# A Nanobody Against a Burkholderia Acyl Carrier Protein

A serine at the start of a helix is the signature of this site: in acyl carrier proteins, it holds the phosphopantetheine arm that carries growing acyl chains. The target here is an acyl carrier protein from Burkholderia, and the binder is a nanobody. All structures and outcomes are computed, with no experiment to support them.

Target sequence: MSNQSILEKVQIIVAHALDVAATDVSPEKSFRRDFRADSLDSVEIIMAIEDEFGIEFDQDTAARIDTVGELVAAIEQVQAPKCDASA

Starting nanobody: EVQLAESGGGLVEPGGSLRLSCAASGRDFRLYDMGWGRQAPGKQRELVATIRTDGSADYVDSVKGRFTISRDNAKNTVYLQMNSLKPEDTAVYYCNAVKRLRGGGILLSWGQGTQVTVSS

Predicted starting complex, target first:
């Protein structure tokens, strides 16, 4: 049984929210610049991501996400165990 | 940052009406797009109504014609007028405030929520 990767799930969610093809949702793409997402589009995306992954982004995290890749990295960071106290 | 407090929820019969209020604290209220989301038990959250800084509003199809969002910048308050309520509208309703930051991210705040129950 194959598991969907974080990126694959993100692509489906973003494609649905922005009405674009999932194959166009690549890690280097910017929500603002490449998809012309407004702030409300970003709220919808963040909500859907939080619900899908069972996570909650804090304000600092939401403030620094501009690209699809940054969203994936933020998901990975929230889900990662805190094993290292240093950066 | 903006802090948000919702009020106006309650129990209502199908076909009834409620008016939700969201009081915002902070100096920059007029710079935020505002909205209402909701979450029913066992379901995912959804945005139901949004109102931009220029006053333009958008609604999810399931509430169009029944819900009206408005804002009063002098009072730092957003309202949601809910008419013709259905049991399917039962949920916790959350106010949100959002603006785009220069780096491309967003500054997003949610309220604590107010319960709306529509029971026959």
């Amino acid at each position: 049984m194959s598991n969907q990767s974080i990126l694959e799930k993100v692509q489906i969610i973003v494609a649905h929210a922005l009405d674009v093809a999932a194959t166009d949702v690549s890690p280097e793409k910017s929500f603002r610049r490449d998809f012309r997402a407004d702030s409300l589009d970003s709220v919808e995306i963040i909500m859907a991501i939080e619900d899908e992954f069972g996570i909650e982004f804090d304000q600092d995290t939401a403030a620094r996400i501009d690209t699809v890749g940054e969203l994936v990295a933020a998901i990975e960071q929230v889900q990662a165990p805190k094993c290292d106290a240093s950066a | 940052e903006v802090q948000l407090a919702e009020s106006g929820g309650g129990l209502v019969e199908p076909g009834g009406s409620l008016r939700l209020s969201c009081a915002a604290s902070g100096r920059d209220f007029r710079l935020y797009d505002m909205g209402w989301g909701r979450q029913a038990p066992g379901k995912q959250r959804e945005l139901v109504a949004t109102i931009r800084t220029d006053g333009s509003a958008d609604y999810v199809d399931s509430v169009k014609g029944r819900f009206t969002i408005s804002r009063d910048n002098a009072k730092n308050t957003v309202y949601l007028q809910m008419n013709s309520l259905k049991p399917e509208d039962t949920a916790v309703y959350y106010c949100n405030a959002v603006k785009r930051l220069r780096g491309g991210g967003i500054l997003l705040s949610w309220g604590q929520g107010t319960q709306v129950t529509v029971s026959s």

Residues are numbered sequentially along each chain, without an antibody numbering scheme. On the target, the serine is Ser39, flanked by Asp38 and Leu40, with Arg32 nearby. Its helix continues through the nonpolar Val43, Ile46 and Met47 to the acidic Glu50 and Asp51. Gln59, Ala62 and Ala63 form another edge of the site.

The starting nanobody meets the Ser39 end with its CDR loops, lays framework residues along the helix, and reaches the Gln59 edge with CDR3. Each round makes substitutions in the baseline, the best nanobody so far, and is compared with it.

## Round 1: L101F

L101F, in CDR3, leaves predicted affinity about the same. Leu101 rests on the target's Ala63, whereas the broader phenylalanine also covers Gln59 and Ala62. The pose shifts: new hydrogen bonds form to the target's Ser39 and Gln59, but the binder's Asp33 loses its contacts and its Arg45 loses a salt bridge to the target's Glu50. Gains and losses seem to cancel, and the baseline stands.

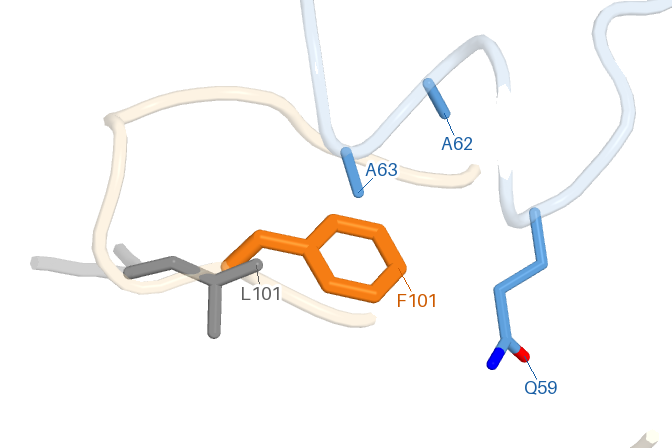
L101F beside the target's Gln59, Ala62 and Ala63, with the old side chain gray, the new one orange and target residues blue. Throughout, dashed lines are the polar contacts of just the one model drawn; the discussion ignores those that don't recur across predictions.

## Round 2: G105R

G105R is expected to reduce affinity. Gly105, in CDR3, only grazes the target's Ala62, Ala63 and Ile65, and with arginine the model finds no reliable pose. Glycine fits tight spaces and allows backbone angles that other residues resist, either of which may matter here. Glycine stays.

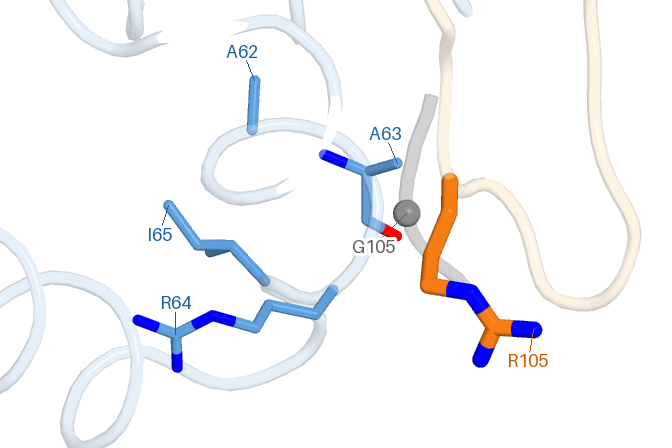
G105R near the target's Ala62, Ala63, Arg64 and Ile65.

## Round 3: K99S

With K99S, the nanobody is far less likely to bind, by the model. Lys99, in CDR3, merely brushes the target's Ser39, yet the serine variant cannot be placed with confidence. The contacts do not explain this. Lysine, which is retained, may support the loop or offer useful positive charge to an acidic target.

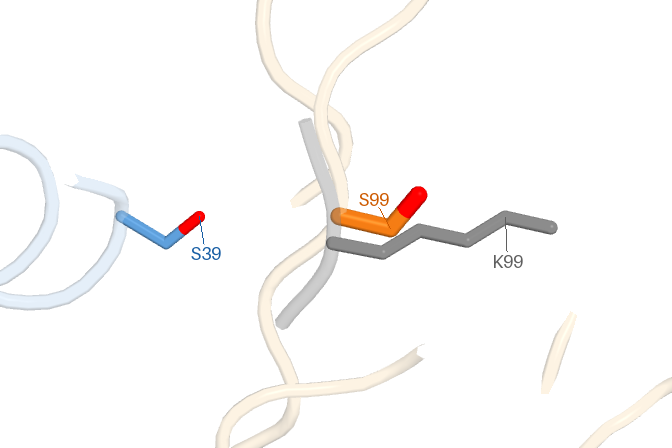
K99S and the target's Ser39.

## Round 4: D33Y

D33Y is computed to be strongly unfavorable. Asp33, in CDR1, hydrogen-bonds to the target's Ser39 and lies against Leu40; the tyrosine variant has no dependable pose. Tyrosine can also form hydrogen bonds, but its hydroxyl sits beyond a large ring, probably too far out for so close a partner. The substitution is dropped.

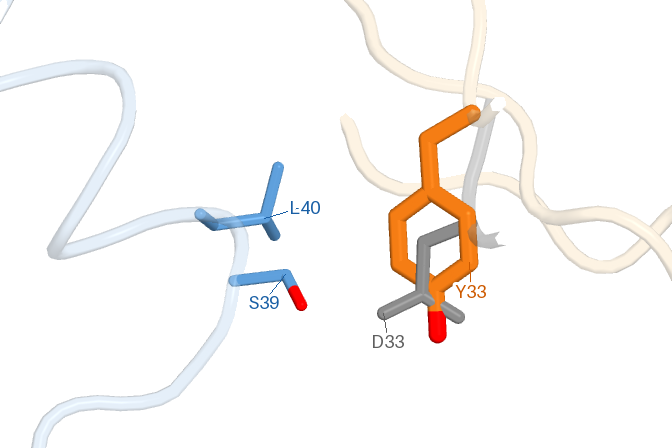
D33Y beside the target's Ser39 and Leu40.

## Round 5: G105Q

G105Q underperforms badly in silico. Glycine's light contact with the target's Ala62, Ala63 and Ile65 gives way to an uncertain pose. Since glutamine is neutral, arginine's charge is unlikely to be the whole explanation for round 2. The starting design remains the baseline.

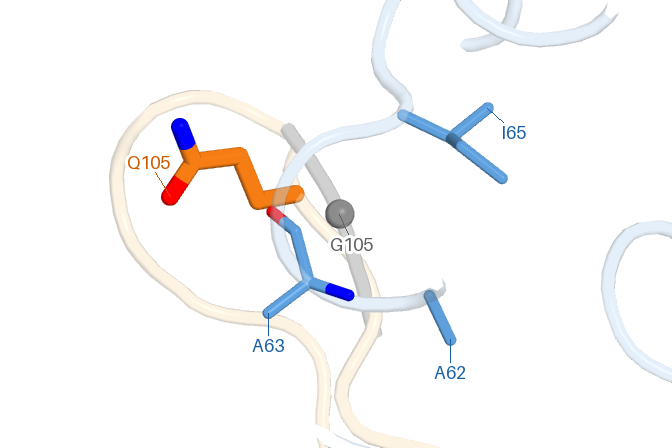
G105Q near the target's Ala62, Ala63 and Ile65.

## Round 6: R52Y and R100L

Together, R52Y and R100L are expected to enhance affinity. In CDR2, Arg52 forms a salt bridge with the target's Asp38 and touches Leu40, while tyrosine only skims Ser39 and Leu40. In CDR3, Arg100 lies against the target's Arg32 and hydrogen-bonds to Ser42 and the backbone of Ala37 and Asp38. Leucine gives up those bonds and packs against Arg32, Asp38 and Ser39.

Some packing on the target's Ser39 and Leu40 is lost elsewhere, but the backbone of the binder's Leu101, Gly104 and Gly105 now hydrogen-bonds to the target's Arg32. Removing a neighboring positive charge may let that arginine settle against the loop, though neither substitution can be credited alone. The pair enters the baseline.

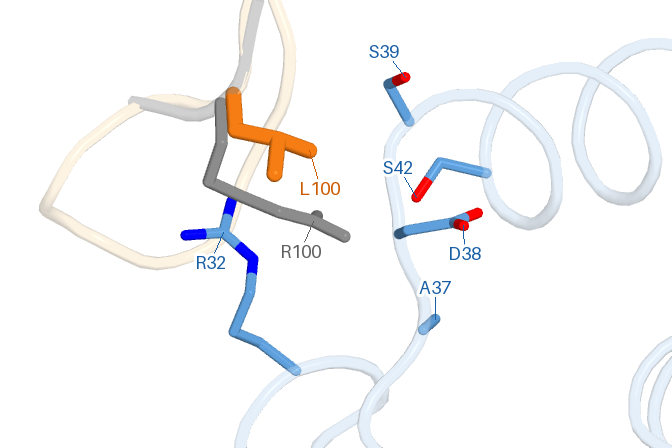
R100L among the target's Arg32, Ala37, Asp38, Ser39 and Ser42.

## Round 7: V98L

V98L makes binding less likely, by the model. Val98, in CDR3, sits on the target's Ser39 and Val43, and leucine extends to Ser42 as well. Although the binder's Ile106 gains contact with the target's Ala62, the backbone bonds from Gly104 and Gly105 to the target's Arg32 disappear. The longer side chain may nudge the loop out of position, and valine is kept.

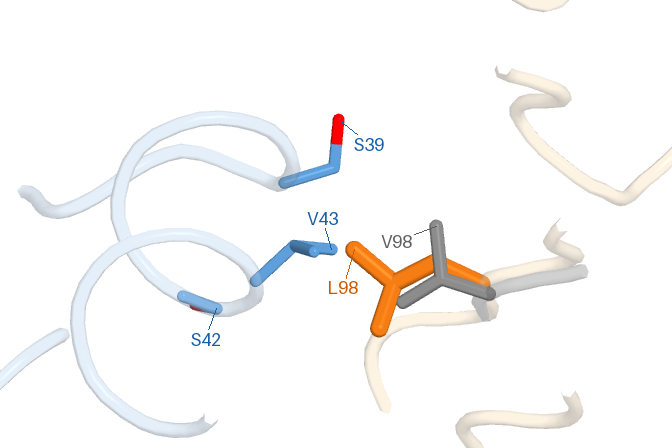
V98L against the target's Ser39, Ser42 and Val43.

## Round 8: G105R

On the present baseline, G105R is computed to be unfavorable. This time arginine has a defined pose, lying along the target's Ala63, Arg64 and Asp66 and hydrogen-bonding to the Arg64 backbone. However, the target's Arg32 loses its bonds to the binder's backbone at positions 101, 104 and 105, along with its packing against Leu100. The new contacts apparently do not repay that loss, so the baseline is unchanged.

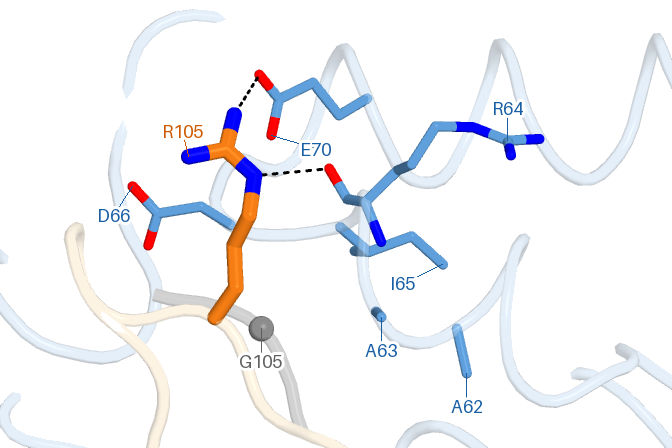
G105R with the target's Ala62, Ala63, Arg64, Ile65, Asp66 and Glu70.

## Round 9: G105D

G105D is expected to reduce affinity sharply. Glycine's backbone hydrogen-bonds to the target's Arg32, while the aspartate variant yields no trustworthy pose. Positive, neutral and negative replacements have now all underperformed, which points toward space or backbone shape as the constraint. Aspartate is discarded.

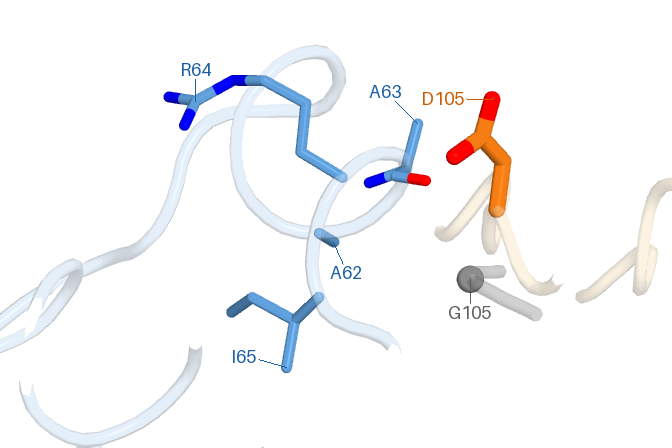
G105D, laid onto the earlier design's pose, near the target's Ala62, Ala63, Arg64 and Ile65.

## Round 10: L107H

L107H outperforms the baseline in silico. Leucine and histidine alike make only glancing contact with the target's Gln59 and Ala63, so the contacts offer no explanation. A more polar side chain may simply suit a CDR3 position with so little to pack against. His107 is carried forward.

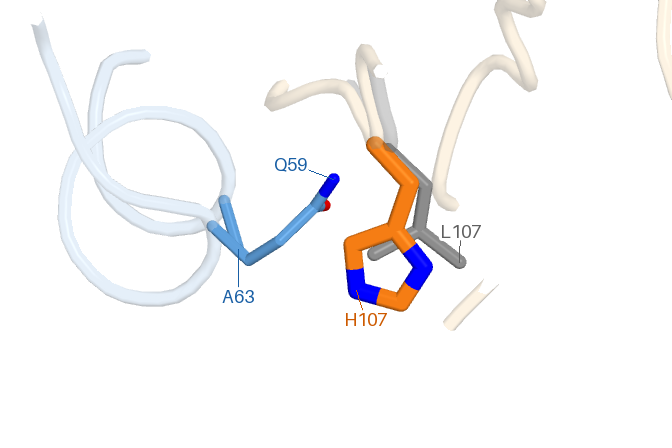
L107H near the target's Gln59 and Ala63.

## Round 11: L100R and L101R

The combination of L100R and L101R is computed to be highly unfavorable. Leu100 packs against the target's Arg32 and Ser39. Arginine recovers hydrogen bonds to the Ala37 and Asp38 backbone, but puts its charge close to Arg32. At position 101, arginine still touches the target's Ala63 but lacks leucine's backbone bond to Arg32. The binder's Leu108 also loses its backbone bond to the target's Gln59.

Repulsion is a plausible cause, consistent with round 6, although the two substitutions cannot be separated. Both leucines remain.

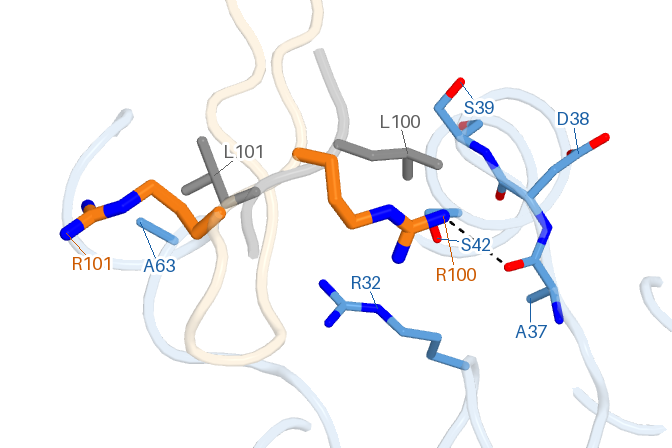
L100R and L101R with the target's Arg32, Ala37, Asp38, Ser39, Ser42 and Ala63.

## Round 12: L101W

By the model, L101W leaves the nanobody much less likely to bind. Tryptophan preserves leucine's backbone bond to the target's Arg32 and its packing on Ala63. The losses lie in the framework, where Arg45 no longer bonds to the backbone of the target's Met47 and Trp110 leaves the target's Val43. Phenylalanine was tolerated on an earlier baseline, so the still larger ring may tilt the nanobody, though local contacts do not show why. It is not adopted.

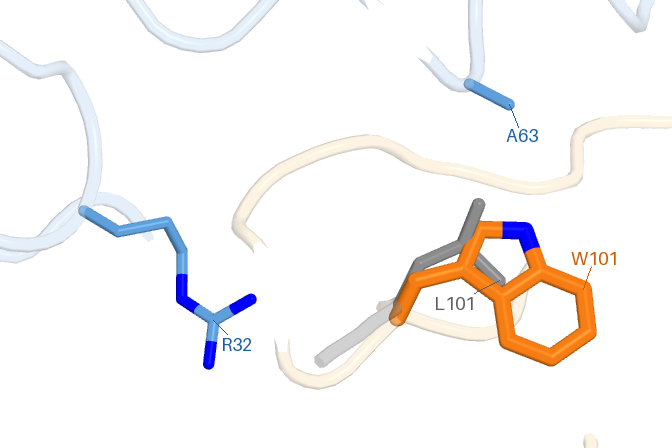
L101W beside the target's Arg32 and Ala63.

## Round 13: G105L

G105L underperforms by a wide margin in silico. In this baseline, glycine lightly touches the target's Arg32, Ala62, Ala63 and Ile65. Leucine reaches the nonpolar Phe31, Ile46 and Ile65 and forms a backbone-to-backbone hydrogen bond with Ile65, while the binder's Lys99 and Leu101 gain packing along the Gln59 edge.

Meanwhile, the binder's Arg45 loses its bonds to the target's Met47 and Glu50, and its Leu47 leaves the target's Leu40. Accommodating the side chain seems to disturb the wider interface, and glycine stays.

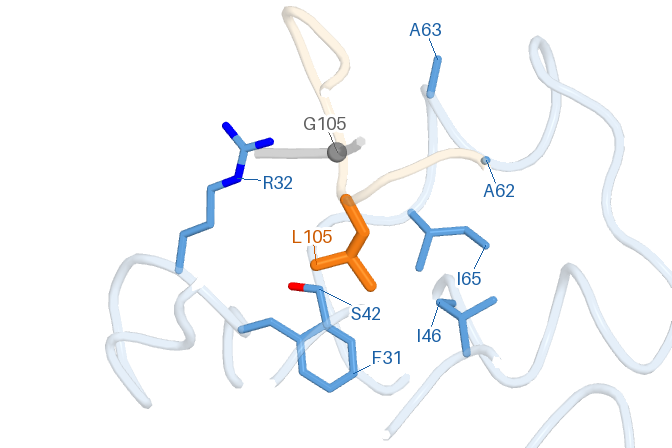
G105L among the target's Phe31, Arg32, Ser42, Ile46, Ala62, Ala63 and Ile65.

## Round 14: L108Y and S109G

Pairing L108Y with S109G is expected to reduce affinity greatly. Leu108, in CDR3, covers the target's Val43 and Ile46. Tyrosine keeps Ile46 and the backbone bond to Gln59, trades Val43 for Ala62, and adds hydrogen bonds to Glu50 and the Phe57 backbone. Glycine forfeits Ser109's hydrogen bond to the target's Gln59.

As in round 12, the binder's Arg45 loses its bond to the target's Met47, and Trp110 parts from the target's Val43. Either substitution could be responsible, and neither is kept.

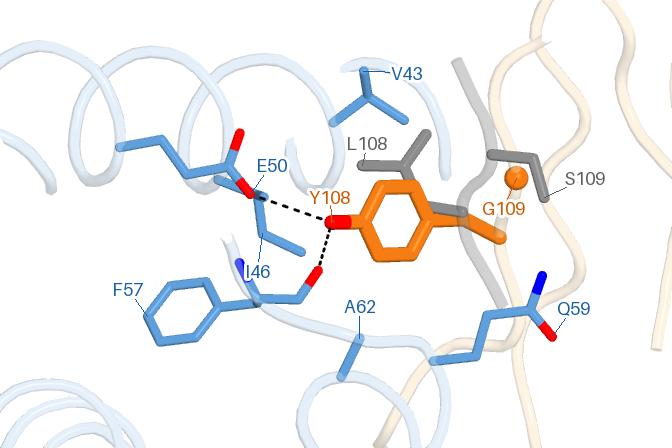
L108Y and S109G with the target's Val43, Ile46, Glu50, Phe57, Gln59 and Ala62.

## Round 15: D33T

D33T is computed to be favorable. Like aspartate, threonine hydrogen-bonds to the target's Ser39 and packs against it. The target's Leu40 changes partners, leaving the binder's Leu47 for Thr50. Threonine is compact, unlike the tyrosine of round 4, and may help by keeping the bond while removing a negative charge near the target's Asp38. It joins the baseline.

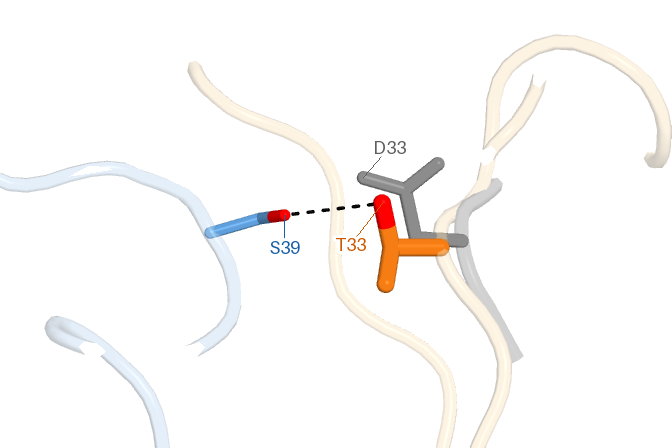
D33T beside the target's Ser39.

## Round 16: T50I

With T50I, the design underperforms in silico. Thr50, in CDR2, touches the target's Leu40, and isoleucine reaches Ser39 too. At the same time, the binder's Val98 and Leu100 lose contact with that serine, and its Asp58 leaves the target's Leu40. The larger side chain appears to crowd out its neighbors, so threonine is retained.

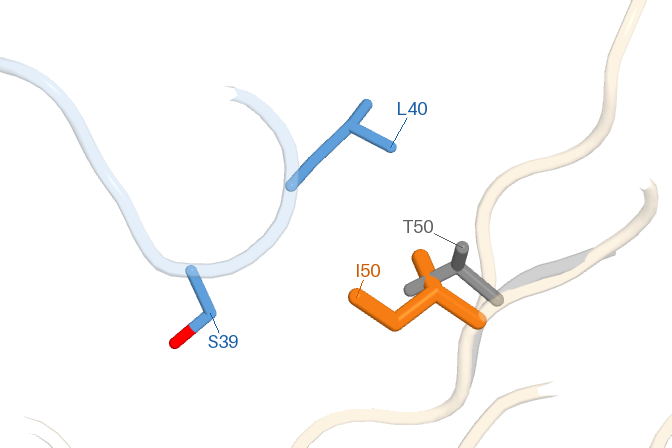
T50I against the target's Ser39 and Leu40.

## The resulting design

The best design is that of round 15, carrying D33T, R52Y, R100L and L107H. It far outperforms the starting nanobody in silico, and its interface is predicted with confidence.

Final nanobody: EVQLAESGGGLVEPGGSLRLSCAASGRDFRLYTMGWGRQAPGKQRELVATIYTDGSADYVDSVKGRFTISRDNAKNTVYLQMNSLKPEDTAVYYCNAVKLLRGGGIHLSWGQGTQVTVSS

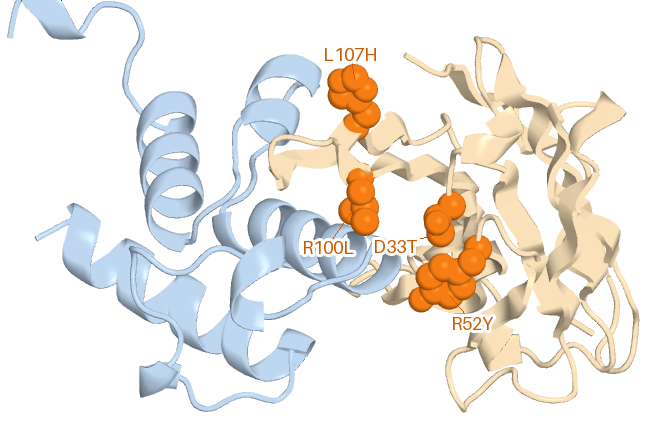
The whole final complex, with the target pale blue, the binder pale orange and the side chains that differ from the start shown as orange spheres.

## What this target wants from a binder

Around the target's Ser39 and Leu40, the predictions favor compact binder residues: Thr33 for a hydrogen bond, with Thr50 and Val98 for packing. The binder's Tyr52 hydrogen-bonds to the target's Asp38 in the final model. Beside the target's Arg32, they favor an uncharged Leu100 and an available backbone at positions 101, 104 and 105, although the Leu100 and Tyr52 preferences rest on paired substitutions.

Along the helix, the binder's nonpolar Leu47, Leu108 and Trp110 cover the patch formed by the target's Val43, Ile46 and Met47, and its Arg45 supplies positive charge to the target's Glu50 and Asp51. At the other edge, the binder's Ile106 backbone pairs with the target's Ala62 and Ala63, and its Leu108 backbone and Ser109 bond to the target's Gln59. Lys99 and His107 are preferred in the binder despite making little contact.

The predictions argue against replacing the binder's Gly105, adding bulk at positions 33, 50 or 98, placing tryptophan at 101, or bringing positive charge close to the target's Arg32. They favor side chains that leave the whole interface seated, since extra local contacts here often come at the expense of others.